Engineer: The target is an ACT domain-containing protein: MERRFYLVDAQVLPEVFLKVVRAKELLASGEARSISAATRSVDLSRSAFYKYKDCIFDSENGREVITVMATLRDETGALQSLLAGISAAGASIVTINQSTPENGAALVAVTIRTDTMQMTPEELTEKLSRQRMVVGVHCGYNL

The starting minibinder is: EPEIKDSRRLIEAFIKNSNPESVSLQFIRDKSGGKNTFIVIVTLRYKDGTEKKYRYVARLDDSSLTFRLEN

Computed backbone of the complex, before any changes:
């Protein structure tokens, strides 16, 4: 079954979901440097965080934004291929940062909105890692 | 105005032209364009700490990523 999202007034949400949103905010702002620190700060279990982190979002702050950090081979078409894979997953690309390659590798940071994404960030990184030109890829949740 | 195909070629062109210490590309979704159009700010940084910036429009489709200078 494909993922479907609804807009819901926060007043009717169980507190655990509000804690998940707040923990994600602490991670995004850098106020918490790890999932352990963020979940501790809001009195939330790590298991509950992992269970719900990709299921609930704060609509007032816009959509969930994460950063895909990729190391690409320095080859023509590598960036285009990475971006095509992200778009195929249903993610909305917000920004891309690429700099001069070093030692035959290009570091790329792609900021994406995940609210329309058809898979989890972990599934996306696994799928992207299968591209020939991708040396490594991960999501920028933690420092 | 000439169209450049691929970010690697764009970066190489700037390196050859002025030998900057680094070339950085920042893509920002173009709100007035389609989902596949970006404004690209190219920042050249030099050893003496100076910077130069250029503005491109990039278009992404299934087979290409192309750049056109906007000024």
């Amino acid at each position: 079954m494909e993922r479907r999202f609804y807009l819901v007034d926060a007043q009717v949400l169980p507190e655990v979901f509000l804690k998940v949103v707040r923990a994600k905010e602490l991670l995004a702002s850098g106020e918490a440097r790890s999932i352990s620190a963020a979940t501790r700060s809001v009195d939330l279990s790590r298991s509950a965080f992992y269970k719900y982190k990709d299921c609930i979002f704060d609509s007032e702050n816009g959509r969930e934004v994460i950063t895909v950090m990729a190391t690409l081979r320095d080859e023509t078409g590598a960036l285009q291929s990475l971006l095509a894979g992200i778009s195929a997953a249903g993610a909305s690309i917000v920004t891309i940062n690429q700099s001069t390659p070093e030692n035959g590798a290009a570091l790329v940071a792609v900021t994406i909105r995940t609210d329309t994404m058809q898979m989890t960030p972990e599934e996306l990184t696994e799928k992207l890692s299968r591209q020939r030109m991708v040396v490594g890829v991960h999501c920028g949740y933690n420092l | 105005e000439p169209e450049i195909k691929d970010s690697r070629r764009l970066i190489e062109a700037f390196i050859k032209n002025s030998n900057p210490e680094s070339v950085s590309l920042q893509f920002i979704r173009d709100k007035s364009g389609g989902k596949n159009t970006f404004i690209v700010i190219v920042t050249l940084r030099y050893k003496d700490g100076t910077e130069k910036k250029y503005r491109y429009v990039a278009r992404l489709d299934d087979s290409s990523l192309t750049f056109r200078l906007e000024n």

Analyst: Every structure and binding verdict here is a computed prediction, not a measurement.

Engineer: Choose one label for D6N+L60V in the binder: beneficial, detrimental, or neutral.

Analyst: Detrimental, with a large predicted loss. In the starting binder, loop residue Asp6 rests against target Thr76 and hydrogen-bonds to the backbone of Gly77, while Leu60, on the third strand, meets target Leu83. The variant has no reliable bound pose. Removing the charge or shortening the hydrophobic side chain could be responsible.

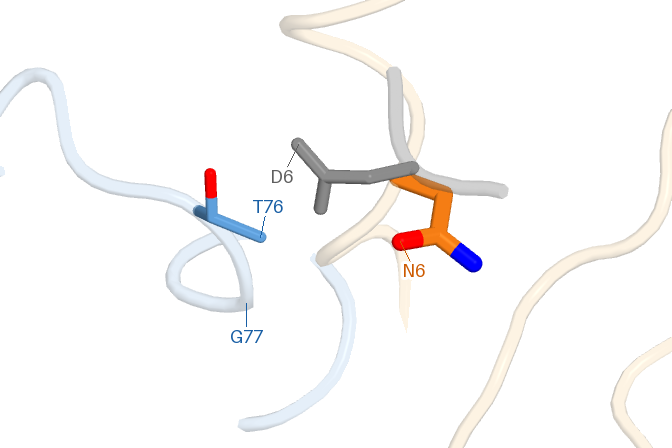
D6N overlaid on the earlier pose, with the old side chain gray, the new one orange, and target Thr76 and Gly77 blue. Dashes in these pictures mark polar contacts in a single prediction; only those that persist from model to model count as bonds in the text.

Engineer: Quick sanity check on L65A: gain, loss, or wash?

Analyst: A large predicted loss. Leu65, on the binder's fourth strand, lies against Leu79 and Gln80 of a target helix. With alanine, the binder cannot be placed with confidence, probably because a lone methyl group can't cover that surface.

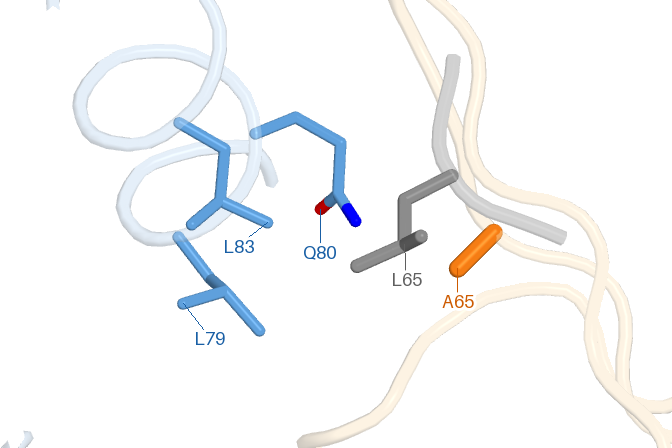
L65A beside target Leu79, Gln80 and Leu83.

Engineer: Tell me what F27R does to affinity for the target.

Analyst: It lowers predicted affinity sharply. Phe27, on the binder's first strand, pairs backbone to backbone with target Ile96 and nestles against Leu79 and Ile96. Arginine brings a charge to that greasy patch, which may be why no dependable complex emerges.

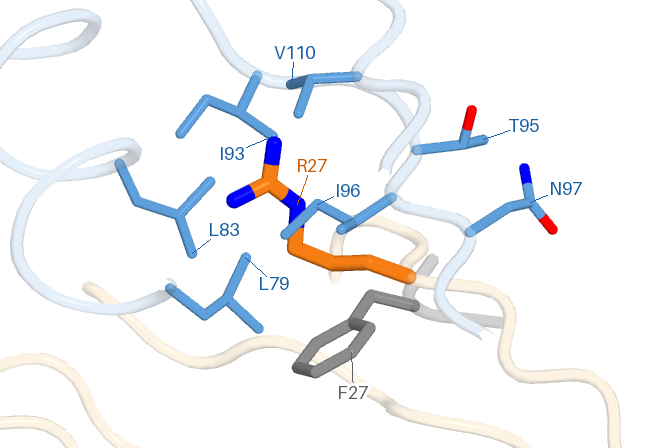
F27R overlaid on the earlier pose, among target residues including Leu79, Leu83, Ile93 and Ile96.

Engineer: What's the verdict on D61E?

Analyst: Unfavourable, with weaker binding expected. The backbone of Asp61, on the binder's third strand, hydrogen-bonds to target Gln80. Glutamate holds no lasting contact, and binder Asp62 loses its own backbone bond to Gln80. The charge is the same, so the longer side chain may be shifting the local backbone.

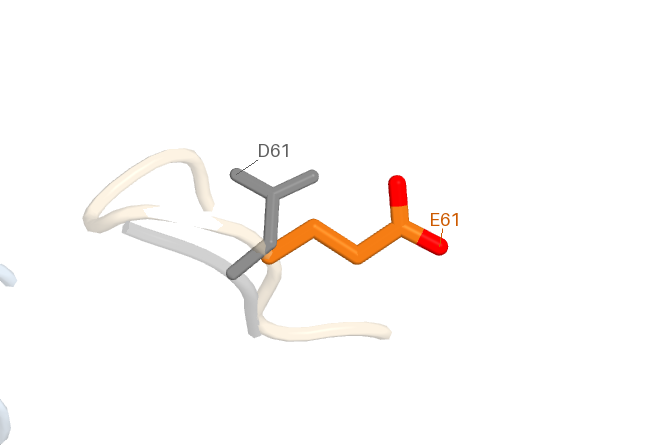
D61E with the old binder overlaid on the new pose, and no target residue near enough to draw.

Engineer: How would you describe the impact of L25I+S64G on binding?

Analyst: Strongly negative, the prediction says. Binder Leu25, on the first strand, pairs its backbone with target Gln98, while Ser64, on the fourth, only grazes target Gln80. The variant finds no convincing pose. Isoleucine's branching near the backbone or glycine's flexibility could be at fault, but this step can't separate them. The start remains the running best.

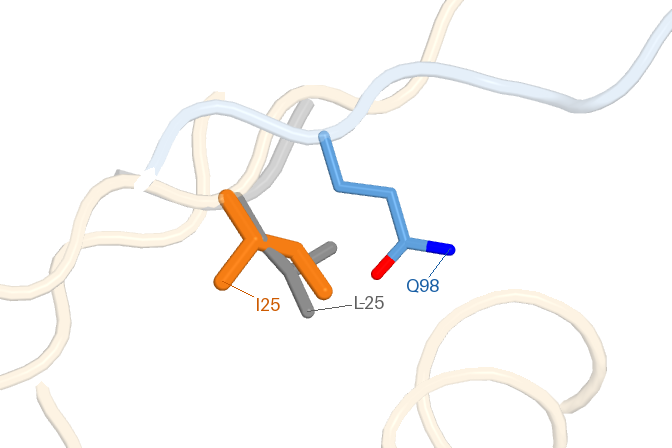
L25I beside target Gln98.

Engineer: Pick a label for F27M: beneficial, detrimental, or neutral.

Analyst: Beneficial, as modelled. Methionine keeps both the backbone pairing and the packing with target Ile96, though it gives up the ring's contact with Leu79. The contacts alone don't explain the gain. Perhaps a flexible hydrophobic chain fits more easily beside the paired strands. F27M is carried forward.

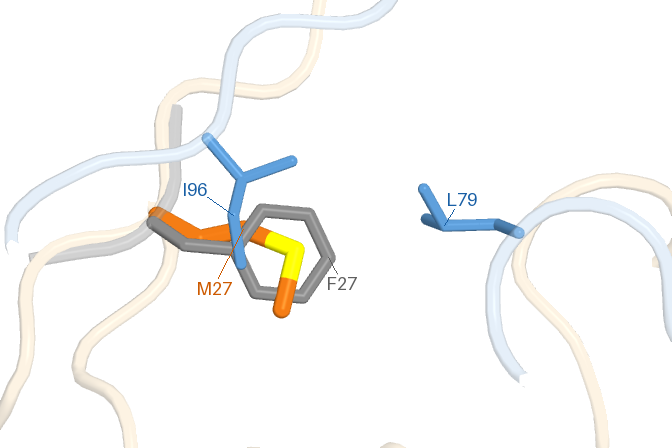
F27M beside target Leu79 and Ile96.

Engineer: Quick check on adding I15K: gain, loss, or wash?

Analyst: A predicted gain, so it joins the running best. Ile15, on the binder's helix, just brushes target Thr100, and lysine only skims Thr100 and Pro101. More happens elsewhere in the binder: Ile11 moves from target Gln98 to Pro101, Ser22 settles against Thr100 and Arg29 against Val94, while Ser7 loses its hydrogen bond to Gln98. The benefit may come from that reseating.

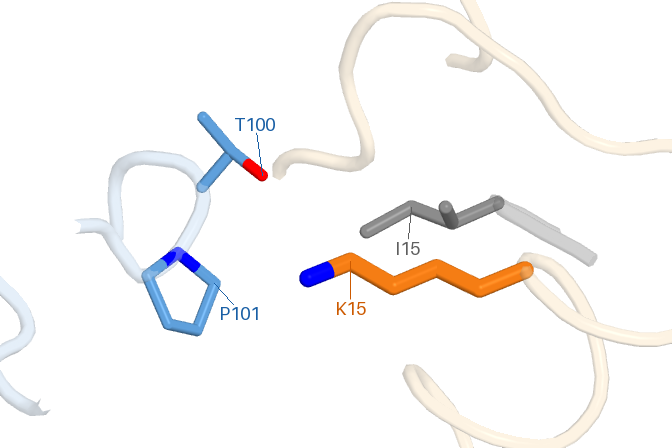
I15K near target Thr100 and Pro101.

Engineer: What does F38W do to affinity?

Analyst: It lowers computed affinity a great deal. On the binder's second strand, either ring contacts target Ile93 and Ile96. With tryptophan, though, binder Ile11, Ser22 and Ile28 lose touch with target Pro101, Thr100 and Thr95, respectively. Binder Ser7 and Ile11 return to target Gln98, and binder Gln26 meets Asn97. The bulkier ring seems to nudge the binder into a poorer seat.

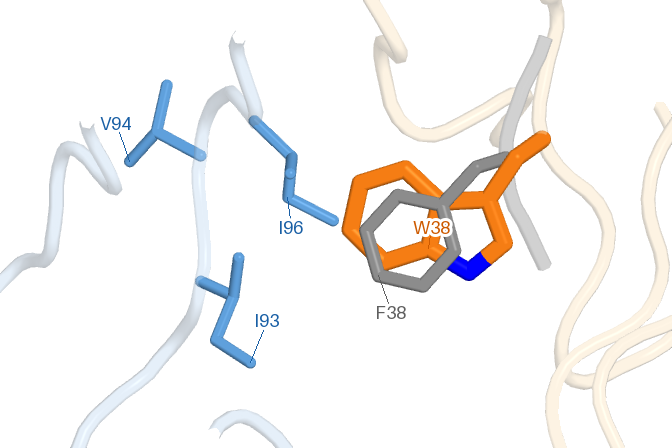
F38W beside target Ile93, Val94 and Ile96.

Engineer: What's the verdict on D6E+L60G?

Analyst: Unfavourable, with far weaker predicted binding. In the running best, Asp6 engages target Thr76 and Gly77, and Leu60 leans on target Gln80 and Leu83. After the changes, no trustworthy pose remains. Glycine removes a hydrophobic side chain and may loosen the strand, but the longer acid could also contribute.

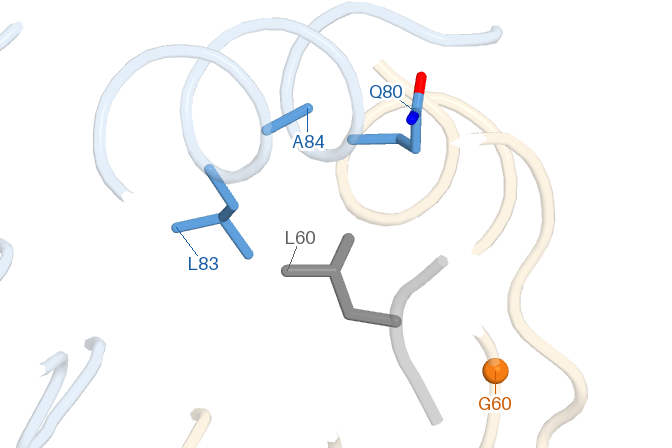
L60G overlaid on the earlier pose, near target Gln80, Leu83 and Ala84.

Engineer: How would you describe the impact of S24D?

Analyst: Negligible, by the prediction. Ser24, on the binder's first strand, makes only glancing contact with target Gln98, Ser99 and Thr100. Aspartate adds a hydrogen bond to the backbone of Thr100, but the cost of drawing a charge away from water may cancel it. Serine stays.

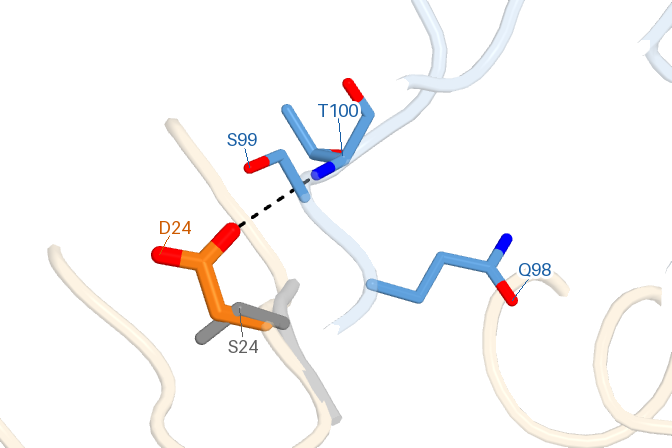
S24D beside target Gln98, Ser99 and Thr100.

Engineer: Choose a label for L25V+L60E: beneficial, detrimental, or neutral.

Analyst: Detrimental, by a wide computed margin. Binder Leu25 pairs with target Gln98, and Leu60 covers target Gln80 and Leu83, whereas the variant's placement is too uncertain to read. A charge beside Leu83 is plausibly costly. Still, these steps only replace either leucine alongside another change, so neither can take the blame alone.

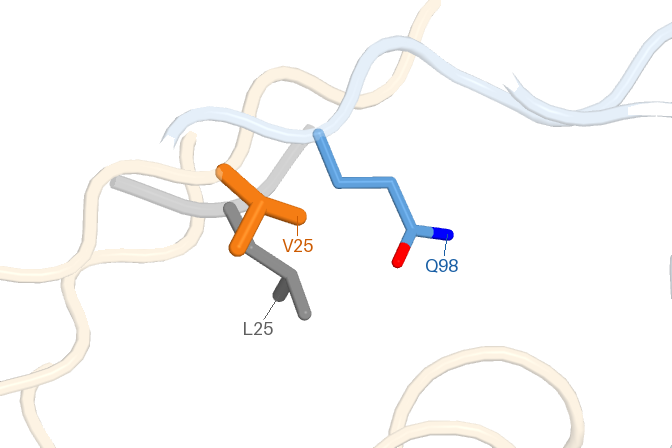
L25V overlaid on the earlier pose, beside target Gln98.

Engineer: Sanity check on I11R: gain, loss, or wash?

Analyst: A predicted wash. Ile11, on the binder's helix, sits against target Pro101. Arginine keeps that contact and adds a salt bridge to target Asp74 and a hydrogen bond to Gln98. Those bonds may only repay the cost of pinning down a long, well-hydrated side chain. The running best keeps isoleucine.

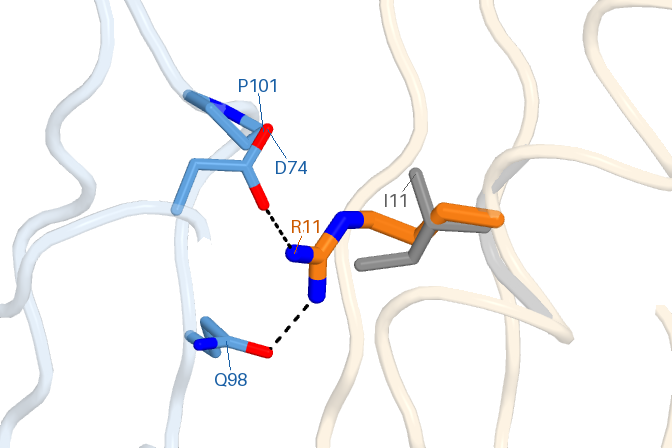
I11R with target Asp74, Gln98 and Pro101.

Engineer: Tell me what R8K+D61T does to affinity.

Analyst: It raises predicted affinity, and both changes are carried forward. On the binder's helix, Lys8 does what arginine does: it forms a salt bridge with target Asp74, hydrogen-bonds to that residue's backbone, and lies along Asp74, Glu75 and Thr76. Binder Thr61 keeps the backbone bond to target Gln80. The new contact is elsewhere, between binder Ser24 and target Ser99. The cause of the gain is unclear, and neither change can be credited alone.

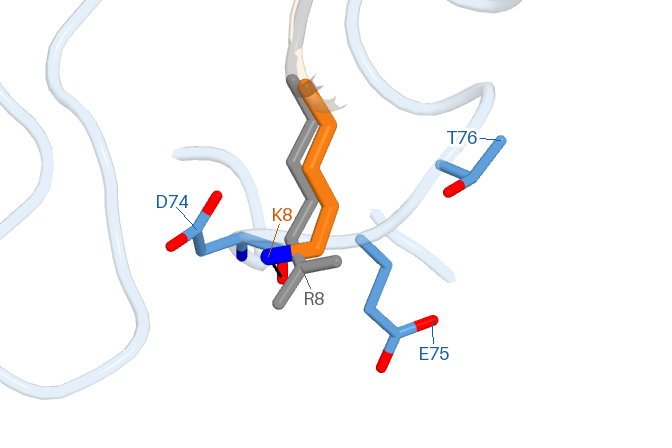
R8K beside target Asp74, Glu75 and Thr76.

Engineer: And the verdict on D62E?

Analyst: Neutral, with modelled binding about the same. This binder loop residue hydrogen-bonds to target Gln80 through its backbone, and glutamate preserves both that bond and the charge. The loop may have room for extra length that position 61 lacks. Asp62 stays.

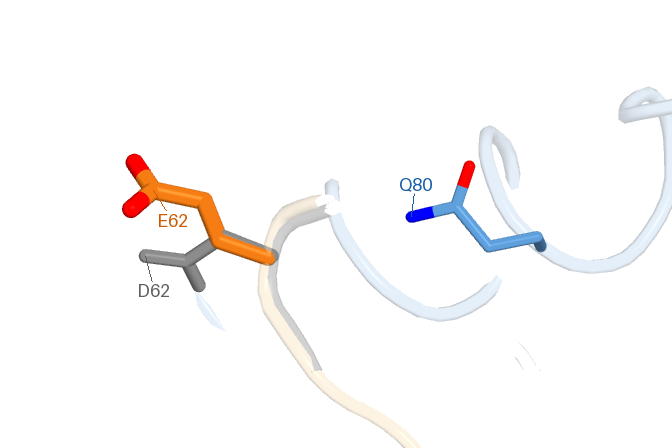
D62E beside target Gln80.

Engineer: How would you describe the impact of K15L on binding?

Analyst: Negative, according to the prediction. Binder Lys15 hardly reaches target Pro101, whereas leucine packs against Thr100. But binder Lys8, Ile11 and Ser22 lose their packing with target Thr76, Pro101 and Thr100, respectively, and Ile11 slips back to Gln98. That resembles the arrangement with Ile15, suggesting that a hydrophobic residue here favours a poorer seating. Lysine is retained.

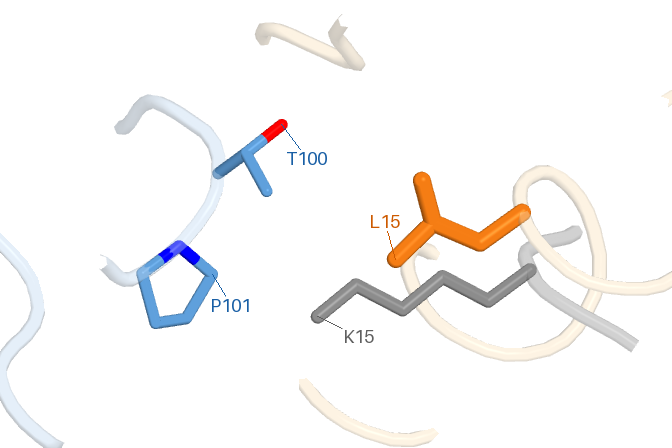
K15L near target Thr100 and Pro101.

Engineer: One label for K8Q: beneficial, detrimental, or neutral?

Analyst: Detrimental, with a steep drop in expected binding. Glutamine trades lysine's salt bridge, backbone bond and packing around target Asp74 for a hydrogen bond to Thr76. Binder Ser7 regains its bond to target Gln98, while binder Ser24 comes off Ser99. Since arginine and lysine both hold this acidic loop, positive charge is probably what matters. Lys8 stays.

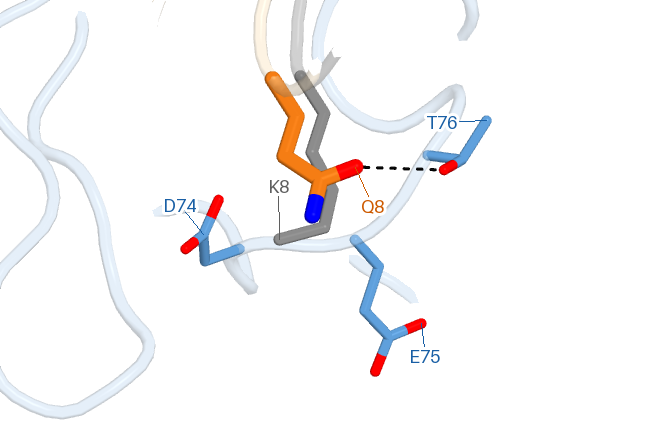
K8Q beside target Asp74, Glu75 and Thr76.

Engineer: Which design comes out best overall?

Analyst: The one carrying R8K+I15K+F27M+D61T, which has a confidently modelled interface and is predicted to bind far better than the start.

Its sequence is: EPEIKDSKRLIEAFKKNSNPESVSLQMIRDKSGGKNTFIVIVTLRYKDGTEKKYRYVARLTDSSLTFRLEN

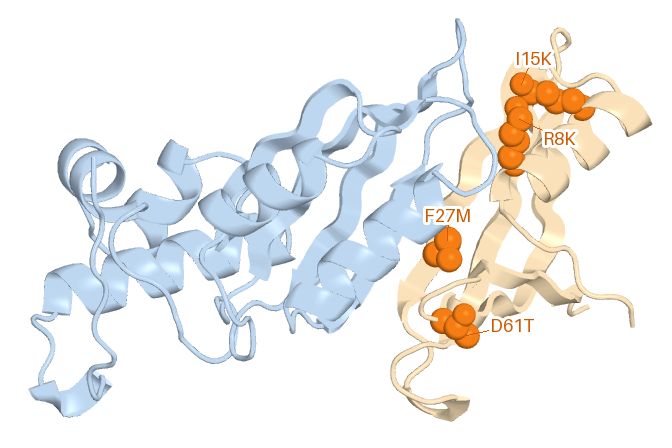
The whole final complex, with the target pale blue, the binder pale orange, and side chains that differ from the start as orange spheres.

Engineer: So what does this target want from a binder?

Analyst: The predictions favour a binder strand that pairs its backbone, at positions 23, 25, 27 and 29, with target Thr100, Gln98, Ile96 and Val94. Beside it they favour well-sized hydrophobic side chains: Met27 against target Ile96, Phe38 against Ile93 and Ile96, and Leu65 against Leu79 and Gln80. Binder Leu25 and Leu60 look worth keeping, as does Asp6, though that evidence comes only from paired changes.

On the binder's helix, they favour a positive charge at 8, facing target Asp74, and lysine over isoleucine or leucine at 15. The binder's backbone at 61 and 62 should stay within reach of target Gln80.

They argue against arginine at 27, tryptophan at 38, alanine at 65, glutamate at 61 and glutamine at 8. Extra polar bonds from 11 or 24 bring no predicted gain, so a new contact is best judged by how the whole interface responds.